The target is a PIN domain nuclease from an Acidobacteriota bacterium, possibly one domain of the full protein: MFRLISRRIKLSLDTNVLVYVYDLSAGVKCSRAQELTSELWDLRKGVVSTQVLQELYIALRRRLKIPVSIADASGIVRDYFEWEVVINSRDSIIRAAELEARYKISFWDGLILQAAERAGADLMYSEDLSHGQIYGNVKVLNPFTDS

The starting binder is an antibody Fv, numbered sequentially along each chain: VH: QVQLPESGPRLVKPSETLSLTCSVSGESITKFMVEWTWIRQHPGKGLEWIGNINNAGIPYYSPSLKTRLTISIDTSKNQFYLRLNSATAADTAVYYCARASHLEKRPRLFHLVMDVWGQGTTVTVSS VL: DIVMTQSPLSLPVTPGEPASISCRSSQSLLLSESNILLDWYLQKPGQSPQLLIYLASNRASGVPDRFSGSGSGTYFTLKISRVEAEDVGVYYCMQGRHLPYTFGQGTKVEIK

Predicted complex (target, then binder):
Amino acid sequence: MFRLISRRIKLSLDTNVLVYVYDLSAGVKCSRAQELTSELWDLRKGVVSTQVLQELYIALRRRLKIPVSIADASGIVRDYFEWEVVINSRDSIIRAAELEARYKISFWDGLILQAAERAGADLMYSEDLSHGQIYGNVKVLNPFTDS
Amino acid sequence: QVQLPESGPRLVKPSETLSLTCSVSGESITKFMVEWTWIRQHPGKGLEWIGNINNAGIPYYSPSLKTRLTISIDTSKNQFYLRLNSATAADTAVYYCARASHLEKRPRLFHLVMDVWGQGTTVTVSS
Amino acid sequence: DIVMTQSPLSLPVTPGEPASISCRSSQSLLLSESNILLDWYLQKPGQSPQLLIYLASNRASGVPDRFSGSGSGTYFTLKISRVEAEDVGVYYCMQGRHLPYTFGQGTKVEIK
């Protein structure tokens, strides 16, 4: 099976990037995250995990300057079910621990990274991990560094 | 029905500050994923986007006006404001406020359109 | 800044006949592959602008079927299949792809 050019690349998002989409107080980062997410909706190449969606729900409910209602937060999370959603399992825990040990990252970051690996995502957007570094077989880019 | 009456002085002297108020009725100015917009129209000419302010109070300005421009929001009065410092005759225009929304309950594309407009107010900058 | 150029700038029409207005952008308004960030507004005489078409081809609420929009990356068309007297006014295209948001110069539609 042949892999086609870059428009067929799956893209995973770290929780922060998704939270910025809805955090209108974050300014330029909000606008940038909205642009990236709009492109992923259009291309149908987005990947998230159950962990990322759980963390998004909590951010919408409790961390935004103007909190989102339960109904609207649930609806937003439900809309992301159209993306590829990776369900974390017992094997996810072990792989996350291996990534933590190998790259000296948090267990939680390892858990997001292993989900991207399992989906076959080529790239992950993250603010917190090292821009341009490959973790396992996933290249991480910070979308908020300059052009 | 959402309504957006503009108010403020109709005559402004050169070098003074042009100040306008948009009063929002029929919905909360903090409505989820809605932005509030100022647009102007010079005599006999087309429309010019001035700037937006979102419900978190973060403004976005046209670069040509940015150094003189302040847009602000007062949620307790359900109003948002335009201040344009150092007015000149070139600032003479009809000023509109507008609601910028996504037309969908939960936006995916994050494309804003001005779906409700005020009636406009004419501001003249002259001695 | 993205320059929006409308043609014609003045369009005299006879009621019952079709009308067409074009808009060209200096840069692509395509988001990725399909969605086009272009909108059309109508300003009737003595009135504020009103949204007519959004995302190139979608009619806003309450807009009659005789209005349709189409286009691709940098070239866009608004069509009125059968002009009515109430359709007079100035039509503006607007791009929402990149800040600052910019309008075309306007096309004045009037009964001849």
């Amino acid at each position: 099976m042949f892999r086609l050019i870059s428009r067929r690349i799956k893209l995973s998002l770290d929780t922060n990037v998704l939270v910025y989409v809805y955090d209108l107080s974050a300014g330029v980062k909000c606008s940038r995250a909205q642009e990236l997410t709009s492109e992923l909706w259009d291309l149908r190449k987005g990947v998230v995990s159950t962990q990322v969606l759980q963390e998004l729900y909590i951010a919408l409910r409790r961390r935004l300057k103007i909190p989102v209602s339960i109904a609207d937060a649930s609806g937003i999370v439900r809309d992301y079910f159209e993306w590829e959603v990776v369900i974390n399992s017992r094997d996810s825990i072990i792989r996350a621990a291996e990534l933590e040990a190998r790259y000296k990252i948090s267990f939680w970051d390892g858990l997001i990274l292993q989900a991207a690996e399992r989906a076959g995502a080529d790239l992950m957007y993250s603010e917190d991990l090292s821009h341009g570094q490959i973790y396992g077989n996933v290249k991480v880019l910070n979308p908020f560094t300059d052009s | 029905q959402v309504q957006l009456p503009e108010s403020g002085p109709r005559l402004v002297k050169p070098s003074e500050t042009l100040s306008l108020t948009c009063s929002v009725s029929g919905e909360s100015i903090t409505k989820f994923m809605v932005e509030w917009t100022w647009i102007r129209q010079h005599p006999g000419k087309g429309l010019e986007w001035i700037g937006n302010i979102n419900n978190a109070g973060i403004p976005y300005y046209s670069p040509s006006l940015k150094t003189r421009l302040t847009i602000s929001i007062d949620t307790s009065k359900n109003q948002f404001y335009l201040r344009l410092n150092s007015a000149t005759a070139a600032d003479t225009a009809v000023y509109y406020c507008a609601r910028a929304s996504h037309l969908e309950k939960r936006p995916r594309l994050f494309h804003l359109v001005m779906d409700v407009w005020g009636q406009g107010t004419t501001v003249t900058v002259s001695s | 800044d993205i320059v929006m150029t409308q043609s014609p700038l003045s369009l005299p029409v006879t009621p019952g006949e079709p009308a067409s207005i074009s808009c060209r952008s200096s840069q692509s308004l395509l988001l990725s592959e399909s969605n086009i960030l272009l909108d059309w507004y109508l300003q009737k005489p003595g009135q504020s602008p009103q949204l007519l078409i959004y995302l190139a081809s979608n009619r806003a609420s309450g807009v009659p079927d005789r209005f349709s929009g189409s286009g691709s990356g940098t070239y866009f068309t608004l069509k009125i299949s059968r002009v009515e007297a109430e359709d007079v006014g100035v039509y503006y295209c607007m791009q929402g792809r990149h800040l600052p948001y910019t309008f075309g110069q306007g096309t004045k539609v009037e009964i001849k």

The site is mostly helical. The heavy chain meets target Leu24 and Ser25, the loop around Ile66, and a helix carrying Ile76, Asp79 and Glu82. The light chain faces an acidic stretch of the target bearing Glu35, Ser38, Glu39 and Asp42. All structures and binding effects here are computed, not measured. Each variant is built on the incumbent, the best design so far.

With heavy-chain Pro107 to Tyr and light-chain Leu30 to Arg, the incumbent is predicted to be roughly matched, and it stays. Where proline made no steady contact, Tyr107 hydrogen-bonds to target Asp72 and packs along its helix. Heavy-chain Arg106 loses target Gly75, perhaps offsetting that gain. Position 30 stays out of contact.

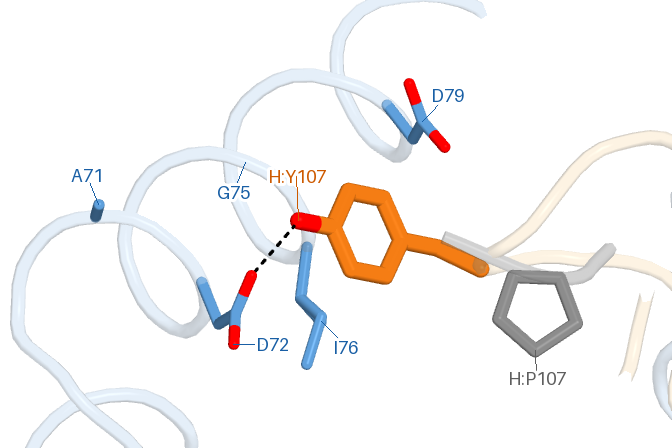
Heavy-chain Pro107 to Tyr near target Asp72, Ile76 and Asp79, with the old side chain gray, the new orange and the target blue. Dashes in these pictures mark polar contacts in a single prediction; the description keeps to bonds found in a majority of the models.

One would expect heavy-chain Thr30 to Ile and Arg108 to Leu, with light-chain Glu33 to Pro, to bind far more weakly. No reliable pose emerges. Arg108 had paired with target Asp79 and Glu82, and Glu33 with target Arg7. Neither replacement can form salt bridges, a plausible cost.

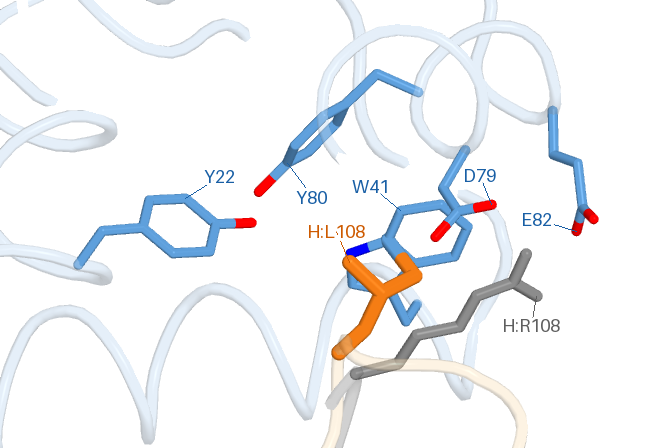
Heavy-chain Arg108 to Leu near target Trp41, Asp79 and Glu82.

Scoring places heavy-chain Val34 to Thr, Ala56 to Gln and Pro107 to Tyr above the incumbent in predicted binding, and all are kept. The pose shifts. The longer Gln56 packs against target Ile66 and hydrogen-bonds to its backbone, Tyr107 again engages target Asp72 and Ile76, and Thr34 grazes target Leu24. Tyr107 also featured in a tie, so its companions may matter.

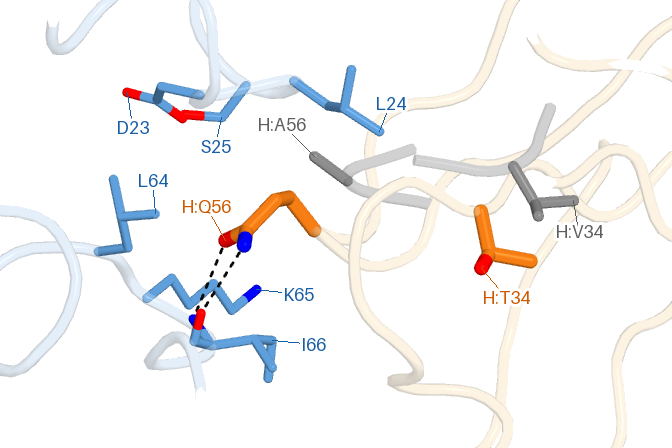
Heavy-chain Ala56 to Gln and Val34 to Thr near target Leu24, Ser25 and Ile66.

Heavy-chain Phe110 to Ile with light-chain Glu33 to Arg helps computed binding, giving a new incumbent. The smaller Ile110 keeps target Gln34 but lets go of Val21 and Tyr22. Arg33 retains the backbone hydrogen bond to target Asp42 and now packs against it. Positive charge may suit this acidic patch, despite target Arg7 nearby.

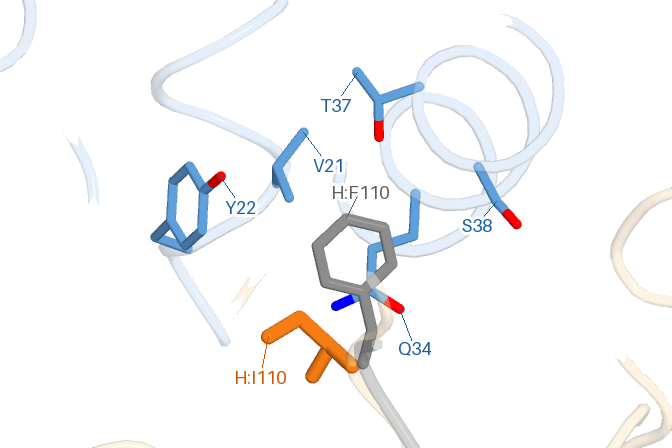
Heavy-chain Phe110 to Ile near target Val21, Tyr22 and Gln34.

With heavy-chain Tyr60 to Arg and light-chain Leu31 to Tyr and Ser32 to Asp, the modelled hold loosens sharply. Ser32 had hydrogen-bonded to target Asp42, whereas Asp32 sets a like charge beside it, probably repelling it. Tyr31 bonds to the backbone of target Glu35, but light-chain Arg97 loses its salt bridge there. Arg60 finds no steady partner.

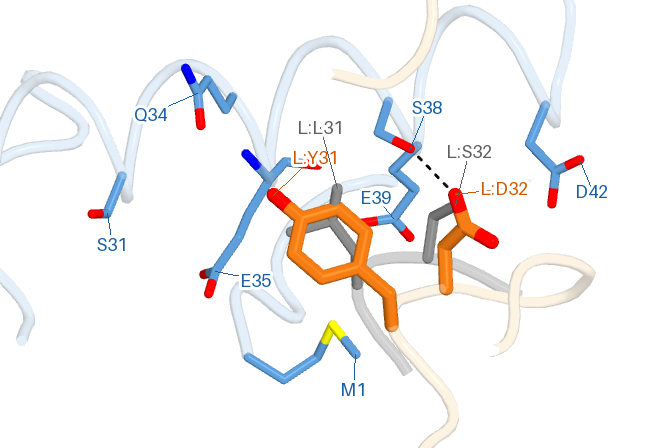
Light-chain Leu31 to Tyr and Ser32 to Asp near target Glu35, Ser38 and Asp42.

If heavy-chain Phe32 to Asp and Tyr107 to Arg go ahead with light-chain Ser34 to Gln, the incumbent is predicted to remain much the better binder. Phe32 had nestled against target Tyr22, Val68, Asp72 and Ile76; Asp32 trades that packing for likely repulsion from Asp72. The pose shifts, with Arg107 pairing with target Asp42 and Gln34 losing serine's hydrogen bonds to it.

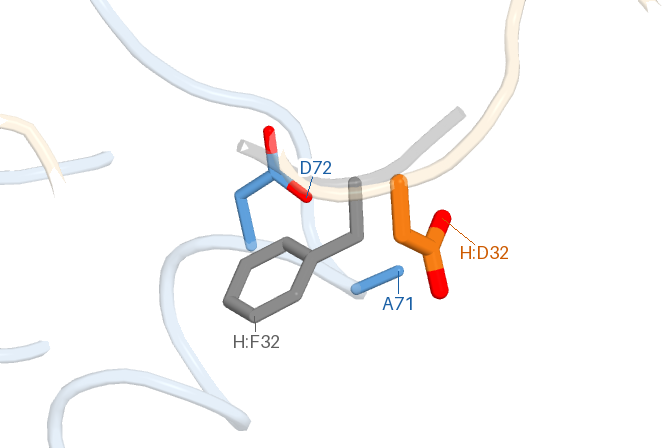
Heavy-chain Phe32 to Asp near target Ala71 and Asp72, with the old binder overlaid on the new pose.

One would expect heavy-chain Ile58 to Phe and Tyr60 to Gly, with light-chain Asn35 to Pro, to bind more weakly. Phe58 adds target Gly27 to its Ser25 contact, while Gly60 gives up a light touch on the same region. Pro35 loses asparagine's hydrogen bond to target Ser38, which may contribute.

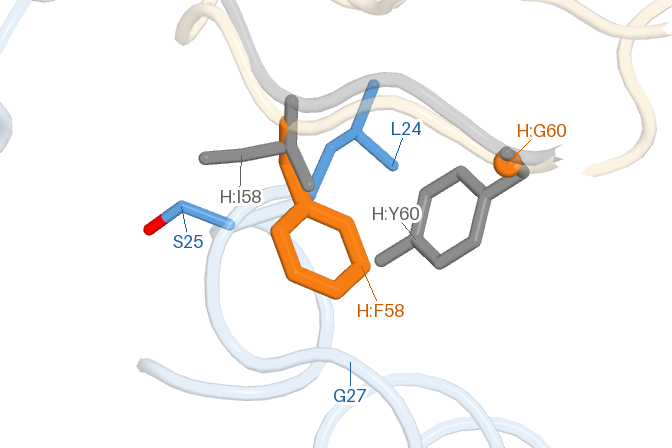
Heavy-chain Ile58 to Phe and Tyr60 to Gly near target Leu24, Ser25 and Gly27.

Heavy-chain Thr30 to Val and Thr34 to Ile, with light-chain Ser32 to Glu, fall far below the incumbent in predicted binding. Val30 still rests on target Ile66, and Ile34 loses only a faint contact. Glu32 is the likelier liability, since it drops serine's hydrogen bonds to target Ser38 and Asp42 and brings negative charge to an acidic surface.

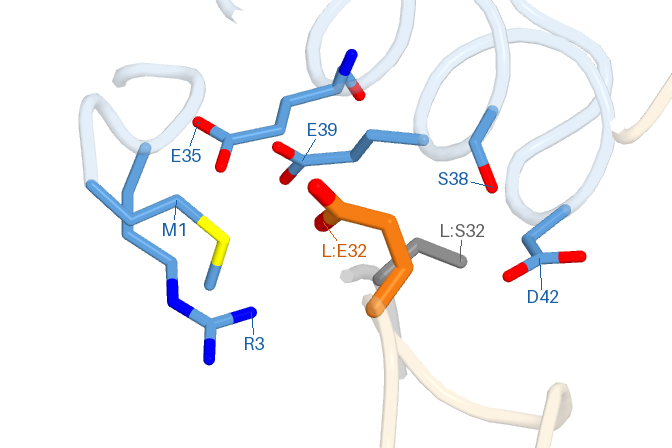
Light-chain Ser32 to Glu near target Ser38, Glu39 and Asp42.

Heavy-chain Tyr107 to Arg with light-chain Arg97 to Tyr badly hurts computed binding. Arg107 forms a salt bridge with target Asp72 and still packs on Ile76, but Tyr97 forfeits the bridge to target Glu35. Apparently one ion pair does not simply replace another.

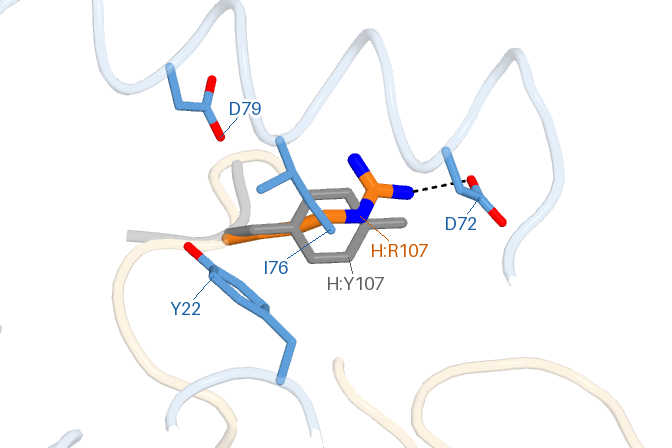
Heavy-chain Tyr107 to Arg near target Asp72, Ile76 and Asp79.

With heavy-chain Asn54 to Val and Ile58 to Thr, the modelled hold tightens, and both edits are carried forward. Val54 gives up a hydrogen bond to target Leu24 but keeps a nonpolar contact. Thr58 adds a hydroxyl that bonds to target Ser25. The unedited heavy-chain Tyr60 now bonds to the backbone of target Leu24 and Gly27, perhaps because its neighbours leave room.

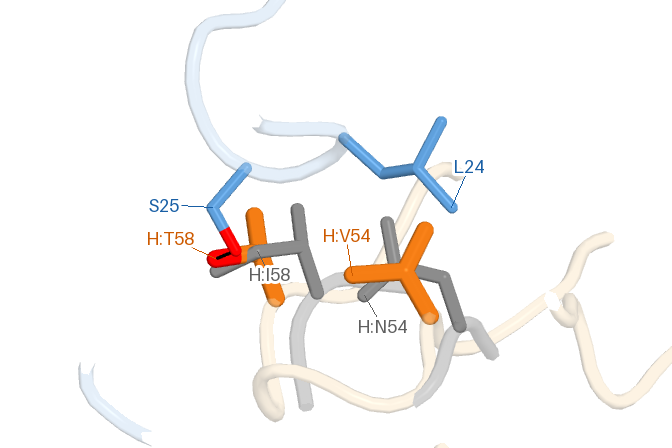
Heavy-chain Asn54 to Val and Ile58 to Thr near target Leu24 and Ser25.

Given heavy-chain Leu109 to Arg and light-chain Arg33 to Val and Ser34 to Arg, the incumbent is predicted to be about matched, and it stays. Arg109, where leucine only brushed target Ser38, pairs with target Asp42. Val33 surrenders the salt bridge Arg33 now makes with target Glu39, and Arg34 keeps the backbone bond to target Asp42. Gains and losses may cancel.

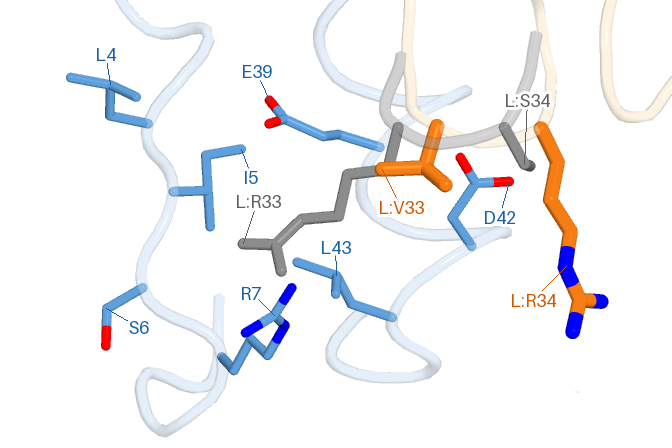
Light-chain Arg33 to Val and Ser34 to Arg near target Arg7, Glu39 and Asp42.

One would expect heavy-chain Phe32 to Tyr and Tyr107 to Pro, with light-chain Arg97 to Tyr, to bind far more weakly. The complex cannot be placed with confidence. The edits disturb two aromatics that packed on target Ile76 and remove the bridge to target Glu35, so the cause cannot be singled out.

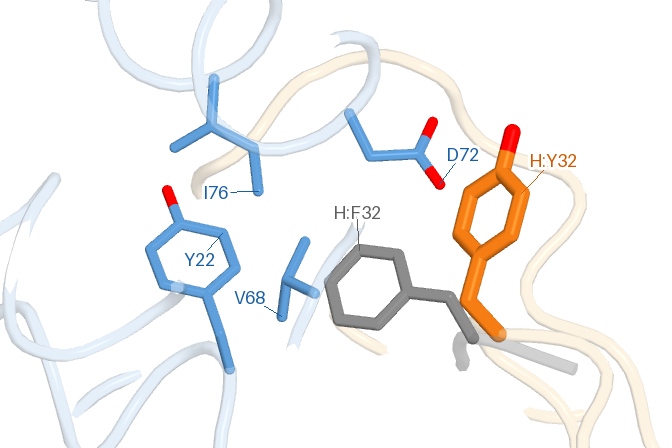
Heavy-chain Phe32 to Tyr near target Val68, Asp72 and Ile76, with the variant overlaid on the earlier design's pose.

Heavy-chain Leu112 to Ile with light-chain Ser34 to Gly comes out about level in predicted binding and is not adopted. Ile112 packs on target Leu24 as leucine did. Gly34 loses serine's hydrogen bonds to target Asp42, suggesting that they are dispensable.

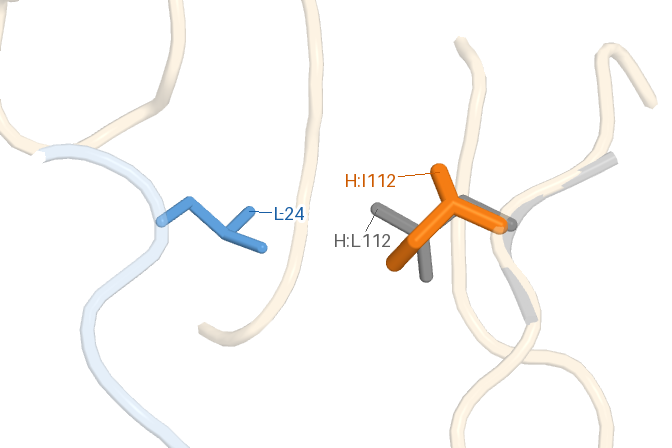
Heavy-chain Leu112 to Ile near target Leu24.

Light-chain Ser32 to Thr with Ser34 to Pro greatly hurts computed binding. Thr32 keeps the hydrogen bond to target Ser38 but not to Asp42. Pro34 loses contact, as glycine did, but may also distort the loop. Across the site, heavy-chain Gln56 loses its bonds to the target backbone.

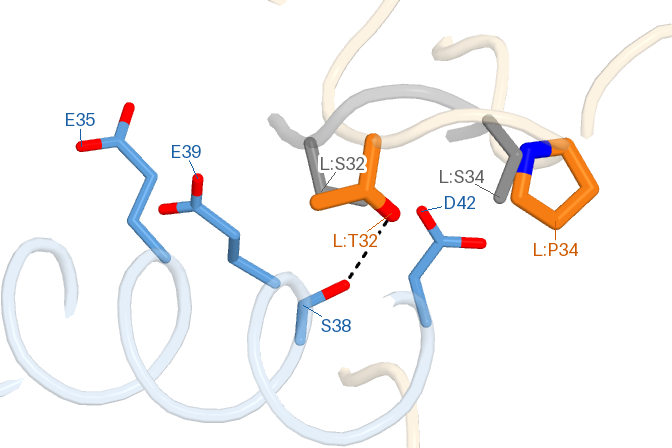
Light-chain Ser32 to Thr and Ser34 to Pro near target Ser38 and Asp42.

With heavy-chain Met33 to Leu, Glu35 to Ala and Glu104 to Gly, the modelled hold tightens, making this the incumbent. Leu33 keeps target Leu24 but releases Tyr22, which heavy-chain Ile110 picks up. The glutamates had little or no contact, so direct interactions explain little. Shedding negative charge may help against this acidic site.

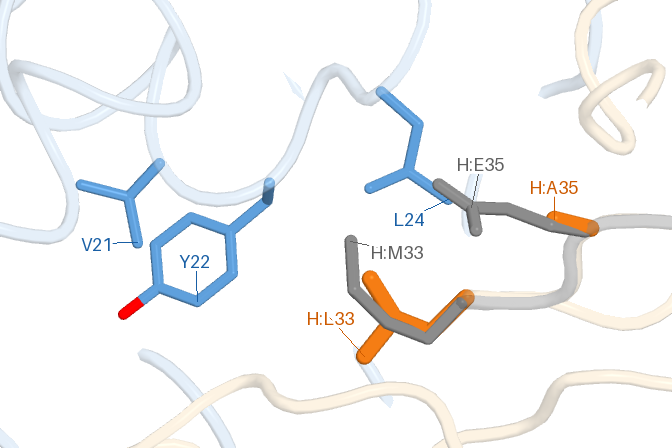
Heavy-chain Met33 to Leu and Glu35 to Ala near target Val21, Tyr22 and Leu24.

If light-chain Ser32 to Met, Ser34 to Tyr and Asn35 to Glu go ahead, the incumbent is predicted to remain the better binder. All three positions lose their hydrogen bonds to target Ser38 or Asp42, leaving only Met32 resting on Ser38. Larger side chains seem a poor substitute for this polar network.

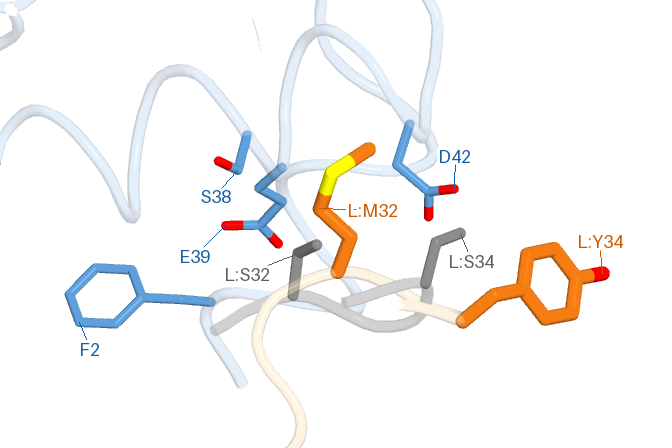
Light-chain Ser32 to Met and Ser34 to Tyr near target Ser38, Glu39 and Asp42.

The best design carries heavy-chain Leu33, Thr34, Ala35, Val54, Gln56, Thr58, Gly104, Tyr107 and Ile110, plus light-chain Arg33. It has a confidently modelled interface and is predicted to bind far better than the start: VH: QVQLPESGPRLVKPSETLSLTCSVSGESITKFLTAWTWIRQHPGKGLEWIGNIVNQGTPYYSPSLKTRLTISIDTSKNQFYLRLNSATAADTAVYYCARASHLGKRYRLIHLVMDVWGQGTTVTVSS VL: DIVMTQSPLSLPVTPGEPASISCRSSQSLLLSRSNILLDWYLQKPGQSPQLLIYLASNRASGVPDRFSGSGSGTYFTLKISRVEAEDVGVYYCMQGRHLPYTFGQGTKVEIK

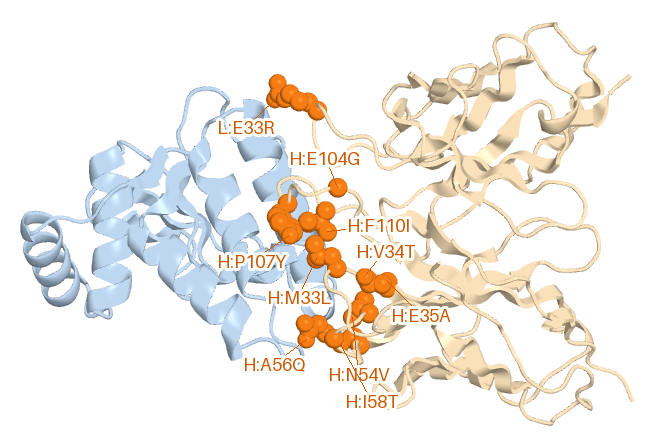
The final complex, with the target pale blue, the binder pale orange and the changed side chains as orange spheres.

On the heavy chain, the predictions favor aromatic Phe32 and Tyr107 against target Asp72 and Ile76, and aliphatic residues at 33 and 54 around target Leu24. They also favor hydrogen bonding from Gln56, Thr58 and Tyr60 to the target's Lys65–Ile66 and Leu24–Gly27 stretches. Arginines suit the target's acids: heavy-chain 106 and 108 at Glu82, light-chain 33 at Glu39, and light-chain 97 at Glu35.

Small polar side chains at light-chain 32 and 35 suit target Ser38 and Asp42, and every variant replacing that Ser32 fares worse. The predictions disfavor acids at position 32 of either chain, proline at light-chain 33 to 35, and loss of light-chain Arg97. Since edits always come in groups, each of these preferences remains an inference.